The target is ribosome-binding factor A, a bacterial protein that assists maturation of the small ribosomal subunit. The site considered here spans parts of its helices, a neighbouring loop and a strand, and the binder is a 93-residue minibinder.

Target sequence: MSQGSRRERVADLLRSELSELLTRTVKDPGLGFVTLTRVDLTADLQHARVYYTCIGDQQACQNSAKALERAAPFLRRQIGKRLHLKRIPELRFNFDESIGHHERIQELLDGLGLSAQANQATLNDDDAE

Starting binder sequence: HSLAERIADVVKKFLRKLKKEGKLKEAKVKDVDVDIEPNGDILIEVEMPEEDLKKYAKEIEEKLKKEIKGVKVKQLVGIDKNGNAYFYEFENQ

In silico complex, binder last:
């Protein structure tokens, strides 16, 4: 379905522009190795949850979270300048637990025979496919 | 005069004073951007290298508190001539 394509395009654009700003512009010693994975926009485009992963121990990831919080208002202002939006969404950075859950989700799918390869060849009784 | 413009003017005046005294080497005083969050927290962006940001951030806060009643400065962002952004956060009161 492509009916939400405007929201998806804005989310992808935000992810791309925020990634560039974090890489090239934000100089915060607390900011470690951070990768933005996705952006969830509200339907009215007024709030954006920016999901990220980080590399490092717990302290390094906590420092990165704080650095992202410090940068969020600046990043919002920069996004407004770059994208010429009439309304710039408020930014909230969330650690992407789905990346850590990727292996768990894969384990669940494997246990049900629903991994990407196994969807056509499932042997689970509950799915009479 | 909006509150954001009043804040910008106070900061510009302070930076011009420092520049006249030879205390700022590379600061550009003309562009001070101010954002005020709904809770009243103030975010200020200036063209200033990191060393000057660290050196003068507290004085900027003090000057603003003197000139404008009830001001709560949350953050000062310094952007250097290469486009690098450095962040100074003020302590919660």
């Amino acid at each position: 379905m492509s009916q939400g394509s405007r929201r998806e395009r804005v989310a992808d654009l935000l992810r791309s522009e925020l990634s560039e700003l974090l890489t090239r512009t934000v100089k915060d010693p607390g900011l470690g190795f951070v990768t933005l994975t996705r952006v969830d926009l509200t339907a009215d485009l007024q709030h954006a949850r920016v999901y990220y992963t980080c590399i490092g121990d717990q302290q390094a990831c906590q420092n990165s979270a704080k650095a992202l919080e410090r940068a969020a208002p600046f990043l919002r202002r920069q996004i407004g300048k770059r994208l010429h939006l009439k309304r710039i969404p408020e930014l909230r950075f969330n650690f992407d637990e789905s990346i850590g859950h990727h292996e768990r989700i894969q384990e669940l799918l494997d246990g049900l025979g629903l991994s990407a390869q196994a969807n056509q060849a499932t042997l689970n009784d509950d799915d009479a496919e | 005069h909006s509150l954001a413009e009043r804040i910008a003017d106070v900061v510009k005046k302070f930076l011009r004073k420092l520049k006249k005294e030879g205390k700022l080497k590379e600061a550009k005083v003309k562009d001070v951007d101010v954002d005020i969050e709904p809770n009243g927290d103030i975010l200020i962006e200036v063209e200033m290298p990191e060393e000057d940001l660290k050196k003068y951030a507290k004085e900027i806060e003090e000057k603003l508190k003197k000139e404008i009643k009830g001001v709560k400065v949350k953050q000062l962002v310094g952007i250097d001539k290469n486009g690098n952004a450095y962040f100074y956060e003020f302590e919660n009161q």

All structures and outcomes described here are unverified model predictions rather than measurements. Each round edits the best design so far, termed the parent sequence, and is judged against it. Edits always refer to the binder, whose four strands initially face the target.

Round 1 combines p.Leu43Ile, p.Asn84Asp, p.Tyr86His and p.Glu89Ile: probably a worse binder. Position 43, in strand 2, still meets target Pro73. In strand 4, positions 84 and 86 remain against target Lys27, and position 89 against target Arg70. Binder Asp33 gains a contact with target Arg77. With the old partners retained, the contacts do not explain the decline, and the edits are discarded.

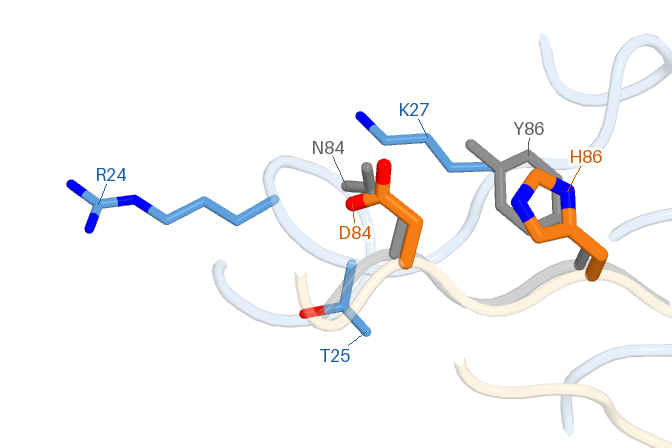
Edits p.Asn84Asp and p.Tyr86His near target Thr25 and Lys27, with old side chains in gray, new ones in orange and target residues in blue. These views use one predicted model apiece and draw its polar contacts as dashes; some don't hold up in repeat predictions, and the text doesn't count them.

In round 2, the set p.Asp9Glu, p.Val29Ala, p.Asp33Ser and p.Leu43Asn is likely an improvement. Positions 9, in the first helix, and 29, in a loop, make no lasting target contact before or after. In strand 1, position 33 exchanges a salt bridge to target Lys81 for contact with target Arg77. Asn43 lies against target Pro73 as leucine did, while binder Val77 draws away from target Phe74. No single edit can be credited, and all four enter the parent sequence.

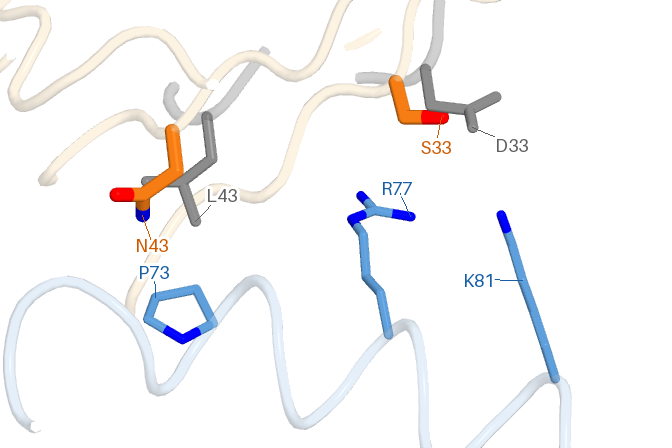
Edits p.Asp33Ser and p.Leu43Asn with target Pro73, Arg77 and Lys81.

What p.Asp35Glu, p.Ile79Met, p.Ala85Val and p.Glu89Pro produce in round 3 is much weaker predicted binding. The longer Glu35, in strand 1, forms a salt bridge with target Arg77, which aspartate only grazed. Met79, in strand 3, keeps its contact with target Phe74, and Val85, in strand 4, preserves the backbone hydrogen bonds to target Thr25 and Lys27. Pro89, however, loses both the packing and the salt bridge with target Arg70. Proline also lacks an amide hydrogen and may distort the strand, although its share of the loss is not isolated.

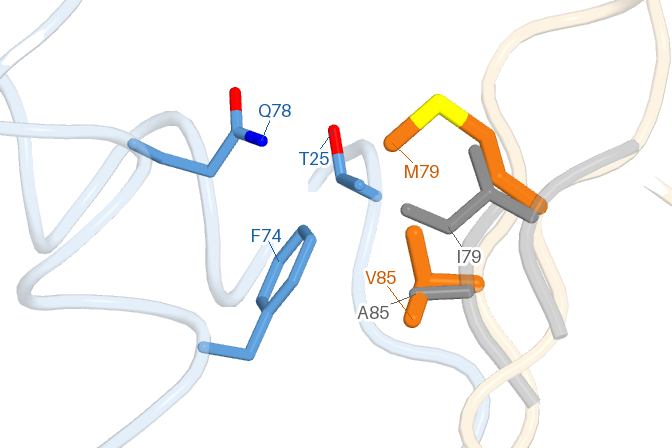
Edits p.Ala85Val and p.Ile79Met with target Thr25, Phe74 and Gln78.

Round 4 evaluates p.Asn84Asp, p.Ala85Asp, p.Tyr86Gln and p.Phe87Gln. This binder is predicted to bind far more weakly than the parent sequence, and the model cannot place it reliably. In the parent, this stretch of strand 4 runs along the target loop. Binder Asn84 and Tyr86 flank target Lys27, while binder Ala85 meets target Thr25 and Phe74, and binder Phe87 meets target Val26, Ala71 and Phe74. Putting charged and polar groups against this largely nonpolar patch plausibly costs hydration without restoring the packing.

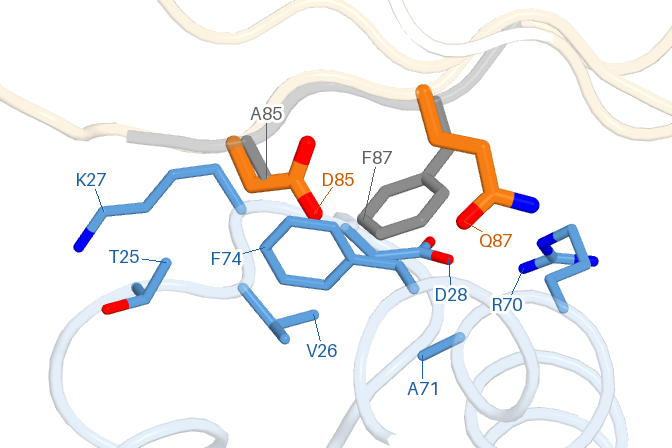
Edits p.Phe87Gln and p.Ala85Asp, overlaid on the parent pose, near target Thr25, Val26, Ala71 and Phe74.

In round 5, p.Glu45Arg makes the predicted interaction much weaker than that of the parent sequence. Binder Glu45, in strand 2, forms a salt bridge with target Arg77, whereas the arginine variant has no dependable bound arrangement. The edit stands alone, so the loss belongs to this position. The likely cause is that a positive charge now faces another, replacing attraction with repulsion.

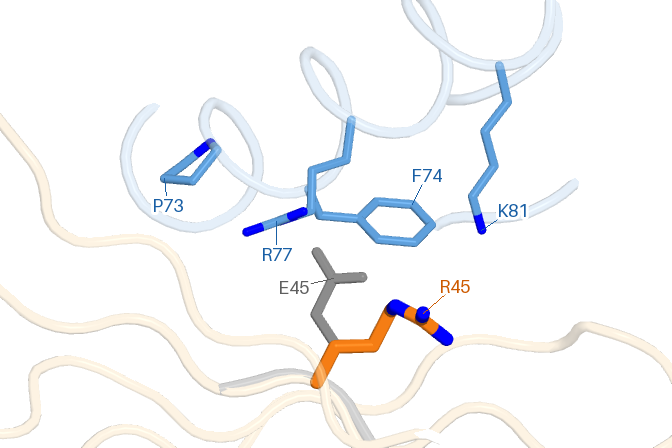
Edit p.Glu45Arg, overlaid on the parent pose, near target Phe74, Arg77 and Lys81.

Applied in round 6, p.Asn43Trp yields what is expected to be a looser binder. Tryptophan rests against target Pro73 just as asparagine does and acquires no further partner. Aromatic rings often stack well on proline, but here the extra bulk appears to bring no benefit. The contacts do not show why it does harm, and Asn43 stays.

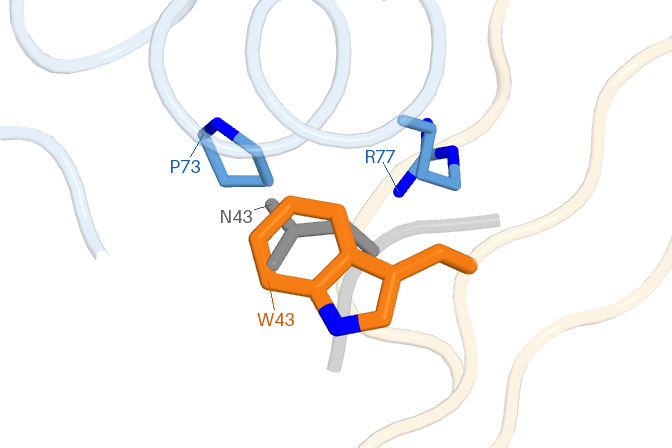
Edit p.Asn43Trp with target Pro73 and Arg77.

Round 7 introduces p.Glu45Tyr: probably a much better binder. The salt bridge to target Arg77 gives way to packing against both that residue and target Phe74, together with hydrogen bonds to the target backbone at Pro73 and Phe74. Binder Pro38, in a loop, also comes to rest on target Glu90. Tyrosine seems to suit this helical surface because its ring can cover a phenyl group and the long arginine side chain while its hydroxyl can reach the backbone. Tyr45 joins the parent sequence.

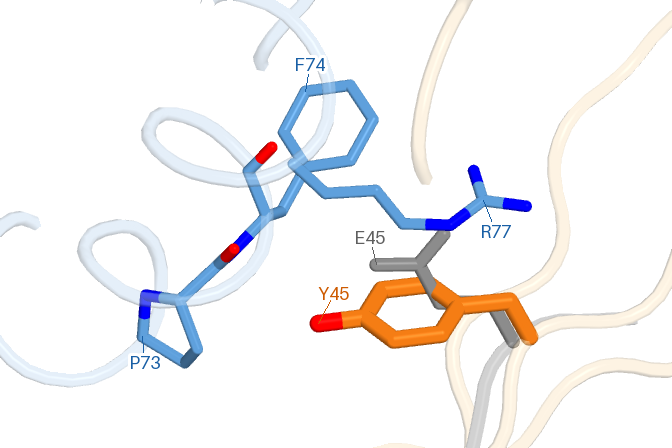
Edit p.Glu45Tyr with target Pro73, Phe74 and Arg77.

In round 8, p.Val77Met is likely a large setback. Binder Val77, in strand 3, only brushes target Phe74, whereas methionine lies against both target Pro73 and Phe74. The added contact therefore does not translate into better predicted binding. The longer side chain may crowd a surface already occupied by binder Tyr45, or the strand may prefer a β-branched residue, but neither explanation is established.

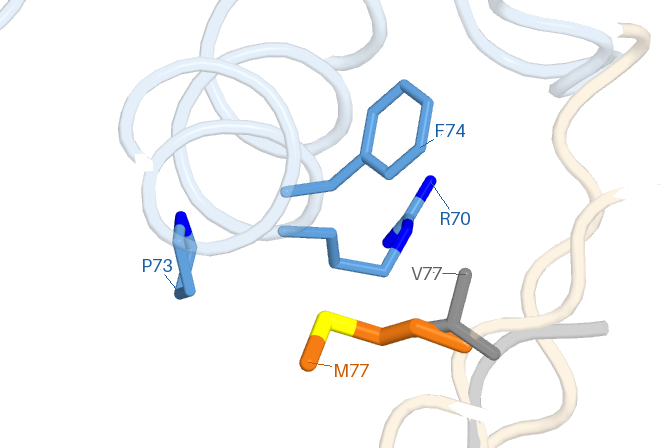
Edit p.Val77Met with target Arg70, Pro73 and Phe74.

Round 9 brings p.Asp35Thr, p.Glu37Ala, p.Lys74Arg and p.Phe87Tyr, which together produce much weaker predicted binding and no credible complex. In the parent, binder Asp35 and the loop residue Lys74 make only glancing contacts, and binder Glu37, in strand 1, lies on target Pro73. Binder Phe87 is more extensively engaged, with target Val26, Arg70, Ala71 and Phe74. An added hydroxyl could be hard to accommodate there, though the other three edits may contribute.

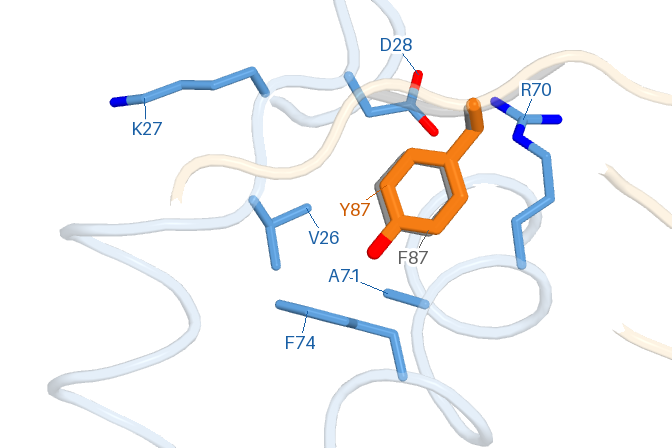
Edit p.Phe87Tyr, overlaid on the parent pose, among target Val26, Arg70, Ala71 and Phe74.

Round 10 evaluates p.Ser33Asp, a return to the starting residue. This binder is predicted to bind about as strongly as the parent sequence. The serine's hydrogen bond to target Arg77 becomes a salt bridge with the same residue. The greater cost of desolvating a carboxylate may offset the added attraction, leaving either polar partner adequate. Ser33 is retained.

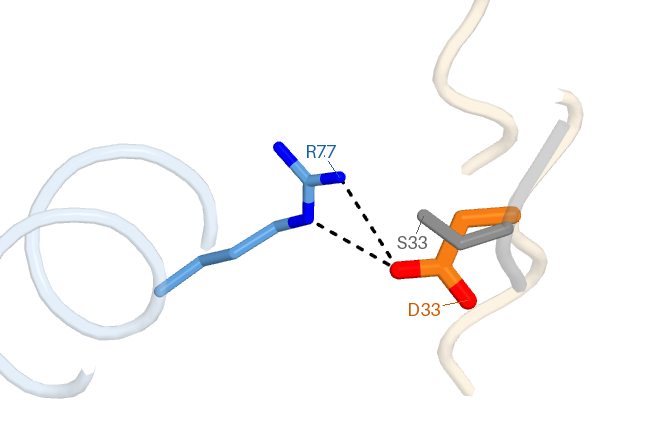
Edit p.Ser33Asp with target Arg77.

In round 11, p.Asn43Val, p.Gln75Leu, p.Ala85Asp and p.Tyr86Phe make the modelled interaction far weaker, and the binder's placement becomes uncertain. Valine and phenylalanine could in principle preserve the contacts with target Pro73 and Lys27, respectively. Leucine, however, cannot reproduce the side-chain hydrogen bonding available to binder Gln75, which reaches from strand 3 to the backbone of target Arg70. Aspartate at 85 again sets a charge beside target Phe74. Either change might account for the loss.

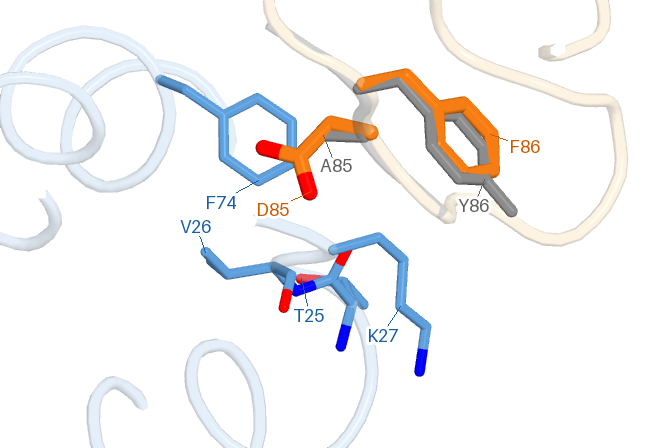
Edits p.Ala85Asp and p.Tyr86Phe, overlaid on the parent pose, near target Thr25, Lys27 and Phe74.

Applied together in round 12, p.Pro38Leu, p.Lys74Gln, p.Asn84Arg and p.Ala85Leu yield a much looser predicted binder with no reliable docking. The edits replace the proline that meets target Glu90 and a lysine that skims target Glu69 and Pro73. Arginine at 84 would bring a positive charge beside target Lys27, and leucine at 85 would add bulk where the two backbones pair. Alanine may fit there because its small size lets the chains approach closely, an inference consistent with the valine and aspartate variants but never tested alone.

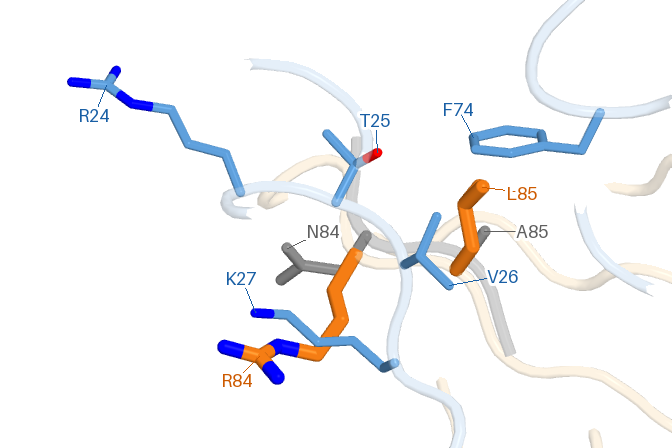
Edits p.Ala85Leu and p.Asn84Arg, overlaid on the parent pose, near target Thr25, Lys27 and Phe74.

Round 13 combines p.Asp35Glu, p.Pro38Tyr, p.Tyr86Trp and p.Glu89Ser: probably a worse binder. Glu35 again forms a salt bridge with target Arg77, and Trp86 maintains the contact with target Lys27. Against this, Tyr38 loses touch with target Glu90, and the short, neutral Ser89 gives up the salt bridge to target Arg70. As in round 3, a bridge gained at position 35 does not rescue a variant that loses the one at 89.

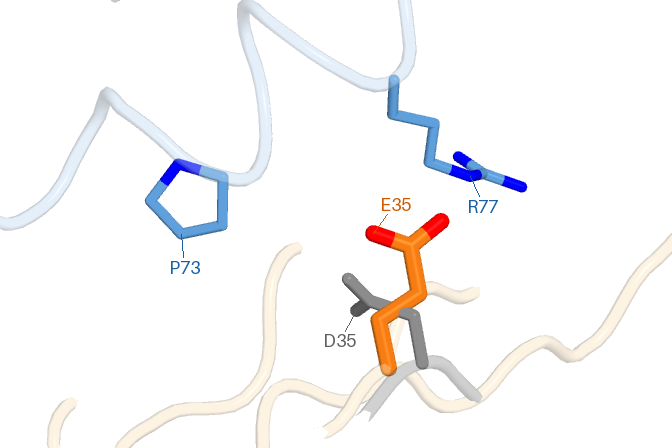
Edit p.Asp35Glu with target Pro73 and Arg77.

In round 14, p.Glu37Leu is likely a setback. Leucine keeps the contact with target Pro73 and removes a negative charge close to target Glu90, and binder Asp35 gains a salt bridge to target Arg77. These changes look favourable, but binder Tyr45 loses its hydrogen bond to the backbone of target Pro73. The edit may thus disturb a neighbouring interaction that is worth more than the relief of charge repulsion.

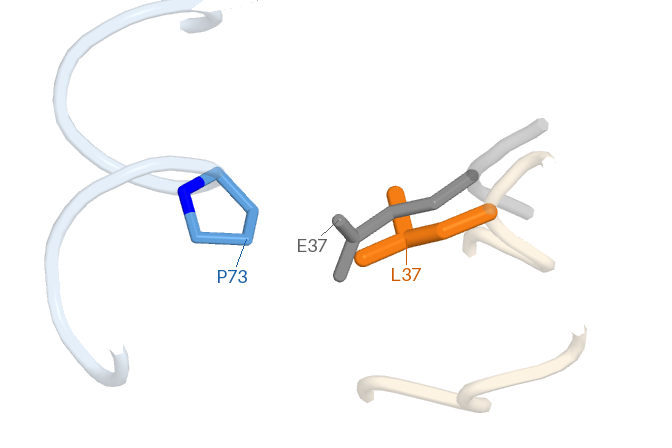
Edit p.Glu37Leu with target Pro73.

What p.Glu37Gln, p.Asn84Thr, p.Tyr86Ser and p.Phe87Asn produce in round 15 is far weaker computed binding, without a well-defined complex. Glutamine neutralises position 37 with little change in shape, and threonine keeps position 84 small and polar. The more drastic edits remove both aromatic rings from this part of strand 4, one lying along target Lys27 and the other between target Val26 and Phe74. Short polar side chains probably cannot cover the same surface.

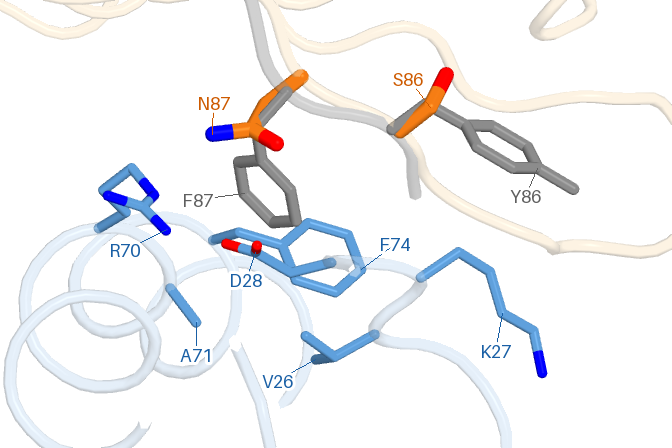
Edits p.Phe87Asn and p.Tyr86Ser, overlaid on the parent pose, near target Val26, Lys27, Ala71 and Phe74.

Round 16 evaluates p.Tyr45Trp. This binder is predicted to bind more weakly than the parent sequence. The indole lies against target Pro73, Phe74 and Arg77, but the hydrogen bonds to the target backbone disappear. Taken with the glutamate and arginine variants, this suggests that position 45 benefits from a ring combined with a well-placed hydroxyl, and that a larger aromatic surface is no substitute.

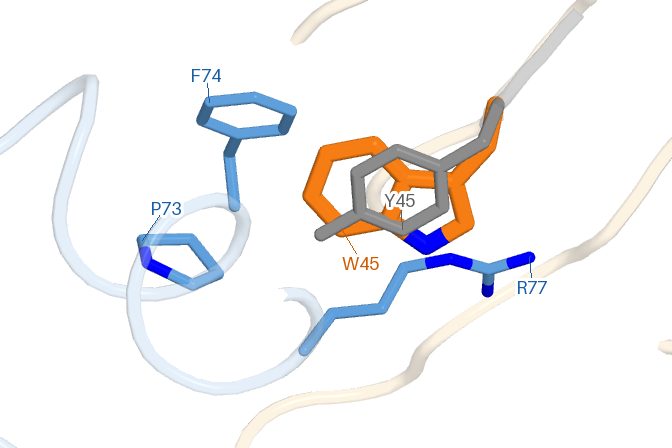
Edit p.Tyr45Trp with target Pro73, Phe74 and Arg77.

In round 17, p.Glu37Arg, p.Gln75Asn, p.Asn84Asp and p.Phe87Val make the predicted interaction much weaker, and no convincing bound structure emerges. Arginine at 37 could in principle complement target Glu90, as aspartate at 84 could target Lys27. Yet Asn75 may be too short to reach the backbone of target Arg70, and Val87, although hydrophobic, offers much less surface than a phenyl ring. Their separate effects cannot be resolved.

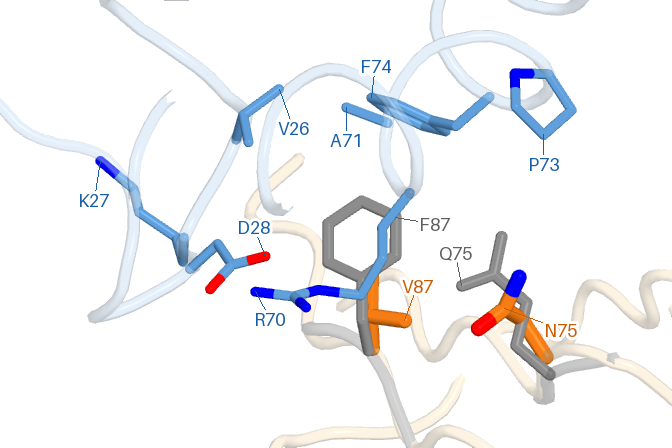
Edits p.Phe87Val and p.Gln75Asn, overlaid on the parent pose, near target Val26, Arg70, Ala71 and Phe74.

The best design overall is that of round 7, carrying p.Asp9Glu, p.Val29Ala, p.Asp33Ser, p.Leu43Asn and p.Glu45Tyr. Its interface is modelled with confidence, and it is predicted to bind far better than the starting design.

Final binder sequence: HSLAERIAEVVKKFLRKLKKEGKLKEAKAKDVSVDIEPNGDINIYVEMPEEDLKKYAKEIEEKLKKEIKGVKVKQLVGIDKNGNAYFYEFENQ

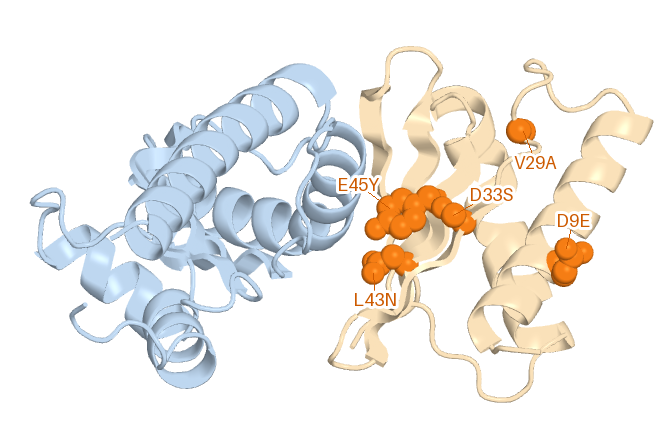
The final complex, with the target in pale blue, the binder in pale orange and side chains that differ from the start as orange spheres.

The predictions favour a binder that surrounds target Phe74 with closely fitted side chains and hydrogen-bonds to the nearby backbone. The clearest preference is for tyrosine at binder position 45, which does both. Binder Ile79, a small Ala85 and an aromatic Phe87 complete the nonpolar contact. Ala85 also pairs with the backbone of target Thr25 and Lys27, with binder Asn84 and Tyr86 alongside, and binder Gln75 bonds to the backbone of target Arg70. Every variant replacing Gln75, Ala85 or Phe87 fares much worse in the model, although always in company with other edits.

Around this core, the predictions favour an acidic residue at binder position 89 opposite target Arg70, and accept serine or aspartate at 33 opposite target Arg77. They argue against a positive charge at 45, methionine at 77, tryptophan at 43 or 45, leucine at 37 and, less directly, polar replacements at 85 and 87. An additional contact or salt bridge is not sufficient for a predicted gain, particularly where it comes at the expense of a hydrogen bond to the target backbone.